# Mutating a minibinder against an Aureimonas DUF5666 protein

The target is a DUF5666 domain-containing protein from an unclassified Aureimonas.

Target sequence: MTTPSQIDVSTLREGDVVTVRGKIIEMGKAGPLVSIDTLNPDPSGAFHHSRLDIVSVEPHPLKVGDRVLRGTSEVNIRAIAGEWAWTTWPNSESGAVSRLSDLVRA

Starting binder sequence: SSFRFRSLSEEERREEIKSAVFAVLTRYLTSAEQFEKVPRILSGFLEGEVVSVRELIERLREAEKTADPEIRKILRLMIEELSRMLSQ

The predicted pose of the binder on its target:
Amino acid sequence: MTTPSQIDVSTLREGDVVTVRGKIIEMGKAGPLVSIDTLNPDPSGAFHHSRLDIVSVEPHPLKVGDRVLRGTSEVNIRAIAGEWAWTTWPNSESGAVSRLSDLVRA
Amino acid sequence: SSFRFRSLSEEERREEIKSAVFAVLTRYLTSAEQFEKVPRILSGFLEGEVVSVRELIERLREAEKTADPEIRKILRLMIEELSRMLSQ
């Protein structure tokens, strides 16, 4: 079975860790040189996602400050303790305890 | 021998108690400050320590002795709710 990774880049968020596929382009004196830029074998600096072969994503853990969905409601994470979070409605001090497992990134 | 109904496993009982605690917290906590203080009292239990509902109530009563008035009120409400579980 040959199933290429299909990453929906619209779901990526700042802080996510991605795995990219590289190509060995040369065996250098100190070992292989690897290109991760699918369009330019001489990579430099940060790369736009369209130049990378992203094969997997590790979403960042939920953290204080994240905007998330609890069911259909947007809420903000204000504090985390173990498996629970204090979550508030936008622009409000009103809130409730939520399980982290019930929250989805917005 | 055993009772006529199925006994809960240790993991199932712990999850049942956690669900009841979560329900109490969602009903009675009203602020981030309360949230930051109350789970600390429960931390050993939340991290997998085997605790009966009676033991949890006793820990809440002990914590009540040193809690400030706002937290003490919340702890008493939690004790009342968990005590209702014992009557089931």

Every structure and binding effect described here is a computed prediction, and none has been measured.

## 1. Candidate p.Thr30Tyr + p.Ser31Phe

The starting binder is the first working design. Its Thr30 and Ser31, in the loop between helices 1 and 2, only graze the target's Trp86.

With both made aromatic, the candidate is a poorer predicted binder, and the model cannot place it reliably on the target. Two bulky rings may be hard to accommodate in this turn, though either mutation could be responsible.

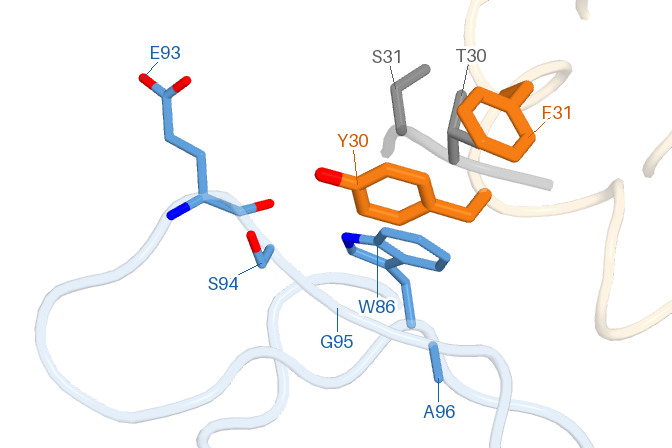
Close-up of p.Thr30Tyr + p.Ser31Phe near target Trp86 and Glu93 to Ala96, with old side chains gray, new ones orange and target residues blue. These views use one predicted model apiece and draw its polar contacts as dashes; the text follows the consensus of the predictions, so the two can differ.

## 2. Candidate p.Glu36Leu + p.Val38Ser

Both positions lie in the binder's helix 2. Glu36 brushes the target's Ala79, while Val38 makes no lasting contact with the target.

The pair is predicted to destabilize the complex, and no dependable binding arrangement emerges. The contacts offer little explanation. Possibly Val38 supports the binder's own fold in a way that small, polar serine cannot.

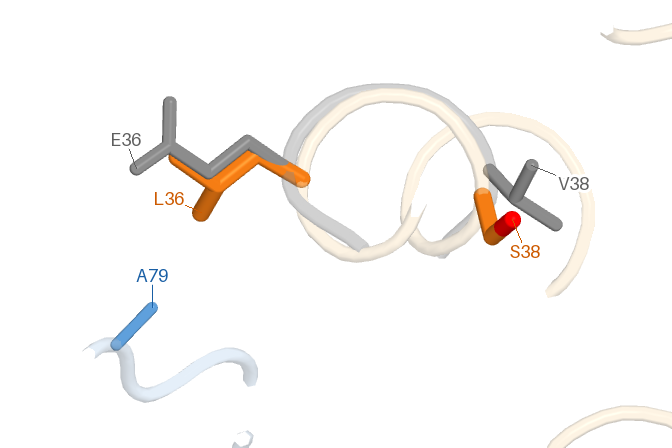
Close-up of p.Glu36Leu + p.Val38Ser, with target Ala79.

## 3. Candidate p.Thr26Asp + p.Pro39Met

Binder Thr26, in helix 1, has only a glancing contact with the target's Val97. Pro39, in helix 2, rests against the target's Ala81.

This candidate is a far better predicted binder and becomes the working design. Asp26 lies against target Ala96 and hydrogen-bonds to the backbone of Val97, while Met39 reaches the target's Trp84 as well as Ala81. A carboxylate suits an exposed backbone NH on a strand, and methionine offers a long, flexible, nonpolar chain. Removing proline may also steady helix 2. The two contributions cannot be separated.

Nearby contacts shift too. Binder Lys18 gives up its salt bridge with target Glu83 to lie on Trp84, near the positively charged Arg99, and binder Leu29 now meets target Trp86. Binder Ser19 loses its hydrogen bond to Arg99, and binder Val21 leaves Trp84.

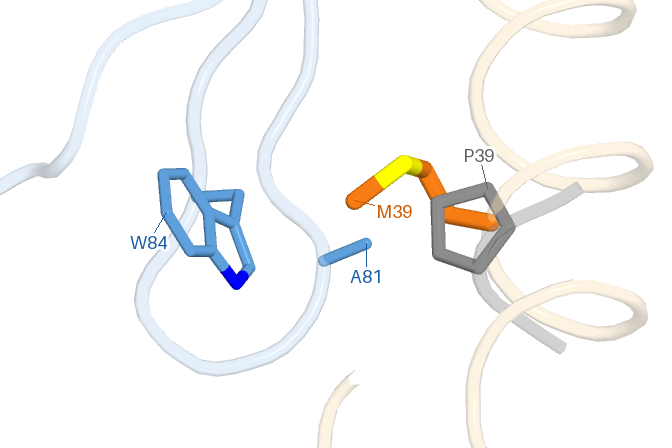
Close-up of p.Pro39Met, with target Ala81 and Trp84.

## 4. Candidate p.Leu29Phe + p.Phe35Tyr

The binder's loop residue Leu29 leans on target Trp86. Phe35, in helix 2, sits in a broad nonpolar patch formed by the target's Ala79, Ile80, Ala81, Trp84, Ala85, Trp86 and Val97.

Together the mutations are predicted to destabilize the complex greatly, leaving its geometry uncertain. Tyrosine's hydroxyl may find neither room nor a hydrogen-bond partner in that patch, and the larger residue at 29 could add crowding.

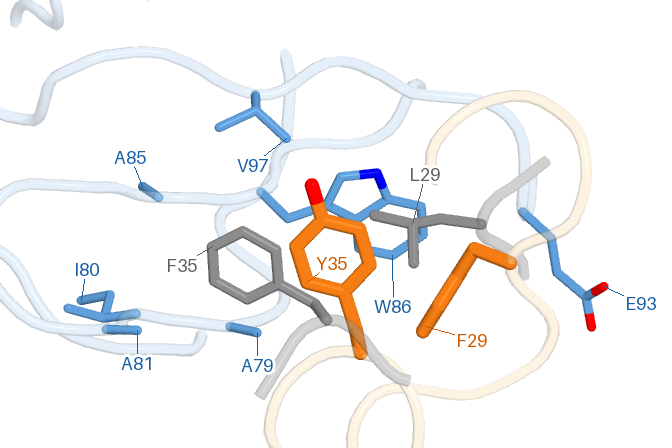
Close-up of p.Leu29Phe + p.Phe35Tyr, with target residues including Ala79, Ala81, Trp86 and Val97.

## 5. Candidate p.Leu29Val + p.Ser31Pro

Both mutations fall in the binder's loop, where Leu29 contacts target Trp86 and Ser31 just reaches it.

The result is a much poorer predicted binder. Val29 lies against the target's Glu93 instead of Trp86, and Pro31 holds no stable contact. Proline restricts the backbone and may reshape the loop, though the shorter side chain at 29 could also contribute.

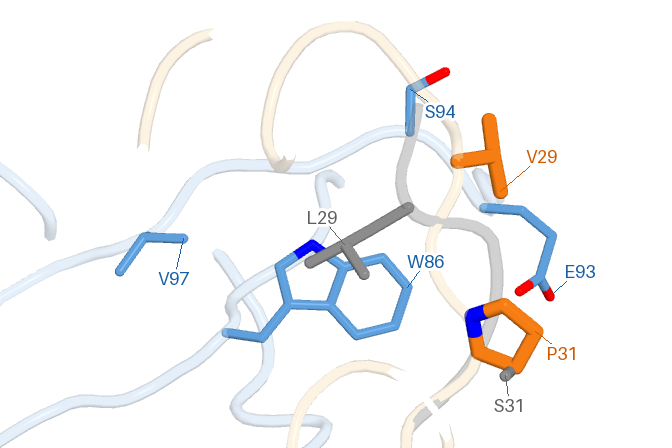
Close-up of p.Leu29Val + p.Ser31Pro, with target Trp86, Glu93, Ser94 and Val97.

## 6. Candidate p.Leu29Val + p.Glu36Lys

Valine again replaces binder Leu29, the neighbor of target Trp86. This time it comes with a charge reversal at Glu36, which skims target Ala79.

Predicted binding is essentially unchanged, and the working design stays. Val29 contacts the target's Trp86 and Val97, while Lys36 remains peripheral. Binder Asp26 loses its contacts, including the hydrogen bond, but binder Lys18 regains its salt bridge to target Glu83 and Val21 returns to target Trp84, perhaps in compensation. Since valine can be tolerated at 29, proline is the likelier cause of the loss in candidate 5.

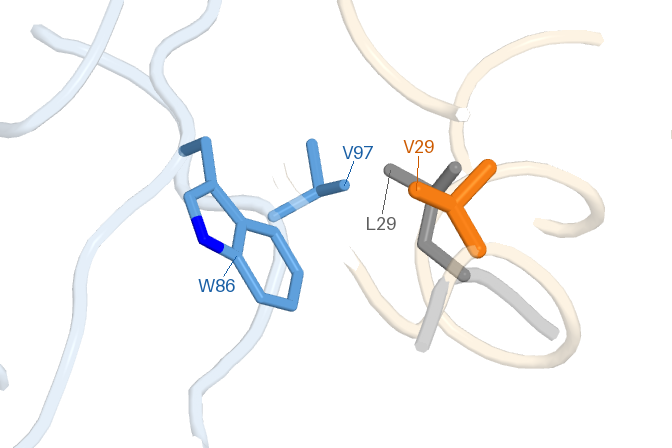
Close-up of p.Leu29Val, with target Trp86 and Val97.

## 7. Candidate p.Asp26Gln + p.Phe35Leu

Binder Asp26 touches target Ala96 and bonds to the Val97 backbone, while Phe35 fills the nonpolar patch.

These mutations are predicted to destabilize the complex. Gln26 touches target Val97 without the hydrogen bond. Leu35 keeps the target's Ala81, Ala85, Trp86 and Val97 but no longer reaches Ala79, Ile80 or Trp84, and binder Leu25 slips off Val97. Leucine probably covers the patch less fully than a flat ring does. The salt bridge from binder Lys18 to target Glu83 returns, apparently without making up the difference.

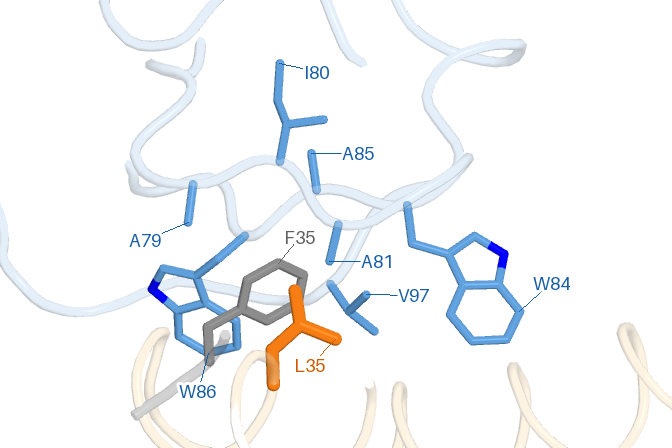
Close-up of p.Phe35Leu, with target Ala79 to Ala81, Trp84 to Trp86 and Val97.

## 8. Candidate p.Phe35Leu + p.Leu46Asn

The same mutation of the binder's patch-filling Phe35 is paired with one at Leu46, farther along helix 2, which has rested on the target's Trp84.

The candidate is a far poorer predicted binder, with no trustworthy placement on the target. Asparagine is polar and a weak helix former, so it may compound the smaller side chain at 35 by weakening either helix 2 or the nonpolar cover over Trp84.

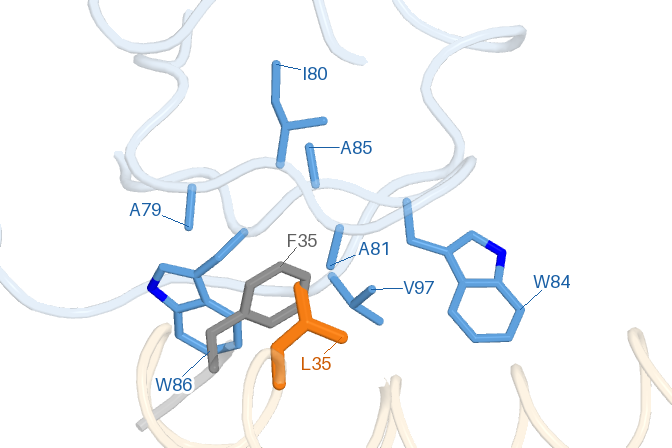
Close-up of p.Phe35Leu, with target residues including Ala81, Trp84, Trp86 and Val97.

## 9. Candidate p.Asp26Gly + p.Leu29Lys

Binder Asp26 supplies the hydrogen bond to target Val97, and Leu29 supplies nonpolar contact with target Trp86.

Replacing both gives a poorer predicted binder. Gly26 only grazes the target's Trp86, Gly95 and Ala96, and Lys29 scarcely reaches Glu93, forming no salt bridge. Binder Thr30 gains packing and a backbone hydrogen bond with target Trp86, and binder Glu36 settles against Ala79. These gains seem too small to replace what the original side chains provided.

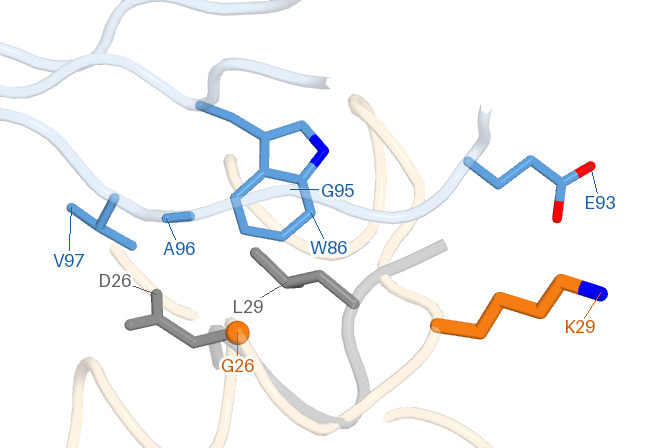
Close-up of p.Asp26Gly + p.Leu29Lys, with target Trp86, Glu93 and Gly95 to Val97.

## 10. Candidate p.Asp26Ser + p.Asp68Ser

Serine replaces two binder aspartates: Asp26, which contacts target Ala96 and Val97, and Asp68, a loop residue with no persistent target contact.

The change is predicted to destabilize the complex. Yet Ser26 keeps both the Ala96 contact and the hydrogen bond, Ser68 stays off the target, and the only contact lost is between binder Lys18 and target Trp84. The cause is therefore unclear. A neutral hydroxyl may bond more weakly than a carboxylate, or Asp68 may support the binder's fold.

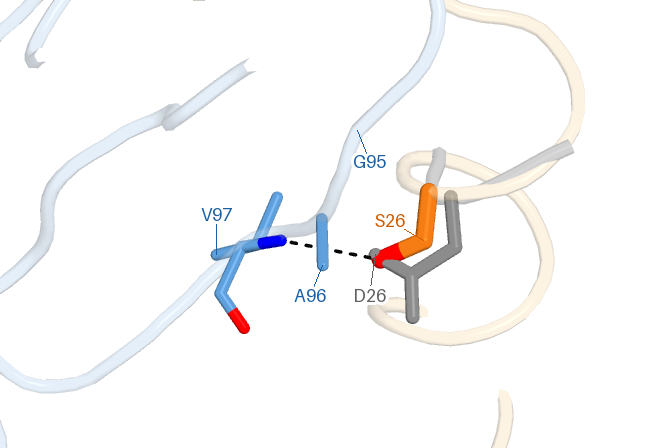
Close-up of p.Asp26Ser, with target Gly95, Ala96 and Val97.

## 11. Candidate p.Lys18Arg + p.Met85Leu

Binder Lys18, in helix 1, lies on the target's Trp84, close to the like charge of Arg99. Met85, in the binder's helix 4, has no regular contact with the target.

The pair is predicted to stabilize the complex, and this candidate becomes the working design. Arg18 keeps the same neighbors and Leu85 stays off the target, so no new contact explains the gain. Arginine's flat guanidinium group may sit better against tryptophan, and leucine may improve the binder's internal packing. Neither mutation is tested alone.

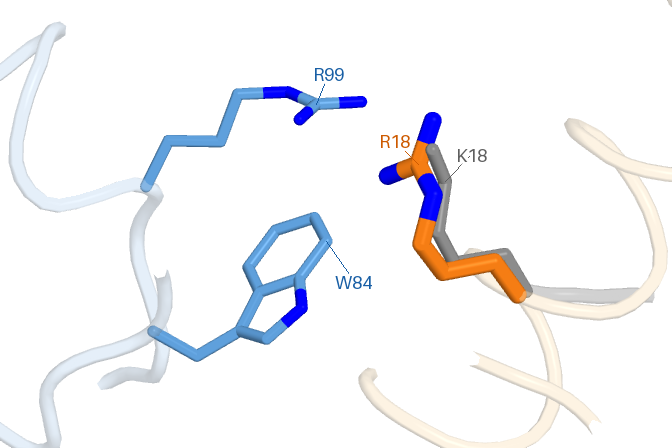
Close-up of p.Lys18Arg, with target Trp84 and Arg99.

## 12. Candidate p.Arg18Phe + p.Leu29Ala

These binder residues each lean on a target tryptophan, Arg18 on Trp84 and Leu29 on Trp86.

The candidate is a much poorer predicted binder. Phe18 and Ala29 still touch their tryptophans, and the like-charge pairing with target Arg99 is gone. Binder Phe35 loses target Ile80, while Glu36 gains Ala79. Alanine probably buries much less of Trp86, and a rigid ring may suit position 18 less than a flexible, charged chain. A retained contact need not be an equally good one.

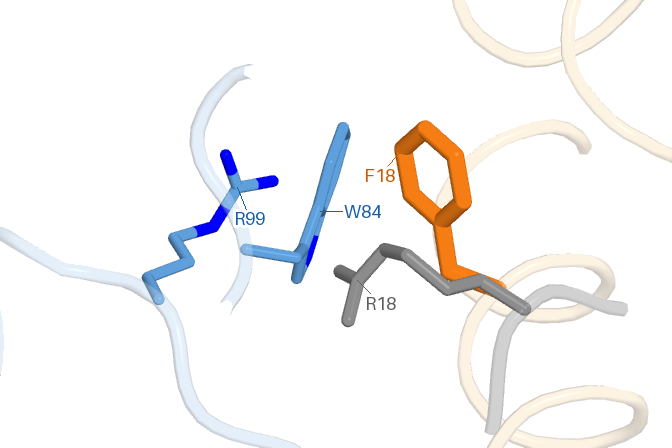
Close-up of p.Arg18Phe, with target Trp84 and Arg99.

## 13. Candidate p.Ala32Asn + p.Phe35Pro

In the binder's helix 2, Ala32 lightly touches the target's Arg78, Ala79 and Trp86, next to Phe35 in the nonpolar patch.

A large destabilization of the complex is predicted, and the binder's position cannot be modelled with confidence. Proline removes the ring and may distort the helix, while asparagine adds polar bulk at the rim of the patch.

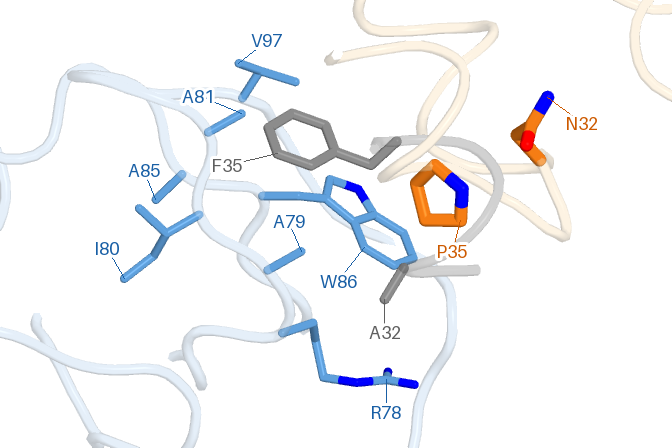
Close-up of p.Ala32Asn + p.Phe35Pro, with target residues including Arg78, Ala79, Ala81 and Trp86.

## 14. Candidate p.Phe5Tyr + p.Ser9Asn

Phe5 and Ser9 lie in the loop at the binder's N-terminus, and neither holds a contact with the target.

The candidate is neither a better nor a poorer predicted binder, so the working design is kept. Tyr5 and Asn9 also stay clear of the target, which probably explains why these mild changes matter so little.

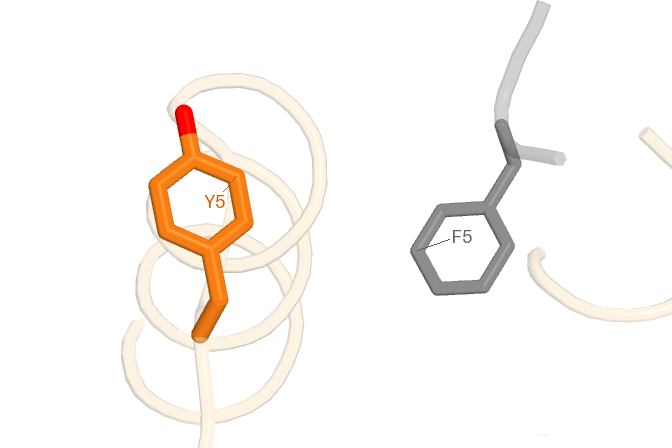
Close-up of p.Phe5Tyr, with no target residue near enough to draw.

## 15. Candidate p.Arg6Lys + p.Ser87Arg

Binder Arg6, in the N-terminal loop, and Ser87, at the end of helix 4, both lack sustained target contacts.

The predicted stability of the complex stays about level, and the mutations are not carried forward. Neither Lys6 nor Arg87 engages the target, so the added positive charge appears to find no partner there.

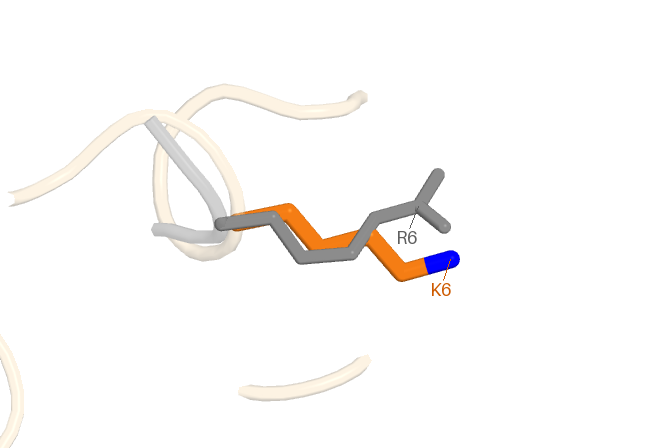
Close-up of p.Arg6Lys, with no target residue near enough to draw.

## 16. Candidate p.Arg18Tyr + p.Phe35Tyr

Tyrosine replaces both binder Arg18, which lies on target Trp84, and binder Phe35, in the nonpolar patch.

This is a far poorer predicted binder, with no reliable binding geometry. The result echoes candidate 4, consistent with a hydroxyl being unwelcome at 35. However, candidate 12 also fares badly with an aromatic residue at 18, so both mutations may contribute.

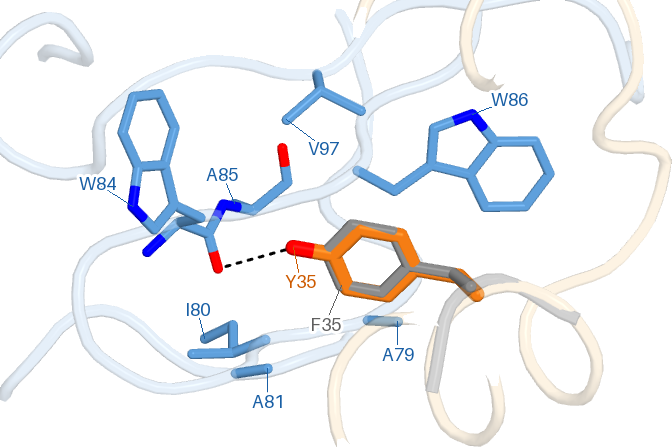
Close-up of p.Phe35Tyr, with target Ala79 to Ala81, Trp84 to Trp86 and Val97.

## The final design and what the target favors

The best design is candidate 11, which carries p.Lys18Arg + p.Thr26Asp + p.Pro39Met + p.Met85Leu. It is a far better predicted binder than the starting design, and its interface is modelled with confidence.

Final binder sequence: SSFRFRSLSEEERREEIRSAVFAVLDRYLTSAEQFEKVMRILSGFLEGEVVSVRELIERLREAEKTADPEIRKILRLMIEELSRLLSQ

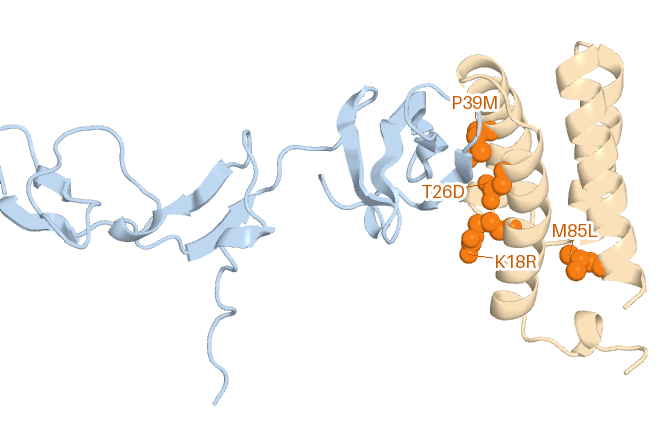
The whole final complex, with the target pale blue, the binder pale orange and side chains that differ from the start shown as orange spheres.

The predictions favor a binder that covers the nonpolar face of the target's strands around Ala81, Trp84, Trp86 and Val97. Binder Phe35 is central: every candidate that replaces it with tyrosine, leucine or proline does worse, although each also carries a second mutation. Binder Phe22, on target Trp84 and Val97, and Leu25, on Val97, extend this cover but are never varied.

Around that core, the predictions favor a flexible nonpolar side chain such as methionine at binder position 39, and a medium aliphatic one, leucine or perhaps valine, at 29. At the edges they favor aspartate at 26, within reach of the target's Val97 backbone, and arginine at 18 against Trp84, despite the nearby Arg99. Each of these preferences is inferred from paired mutations.

The predictions argue against aromatic residues at binder position 18, bulky rings or proline in the loop at 29 to 31, and polar replacements for helix 2's Val38 and Leu46. The mutations tried near the binder's termini offer no predicted gain.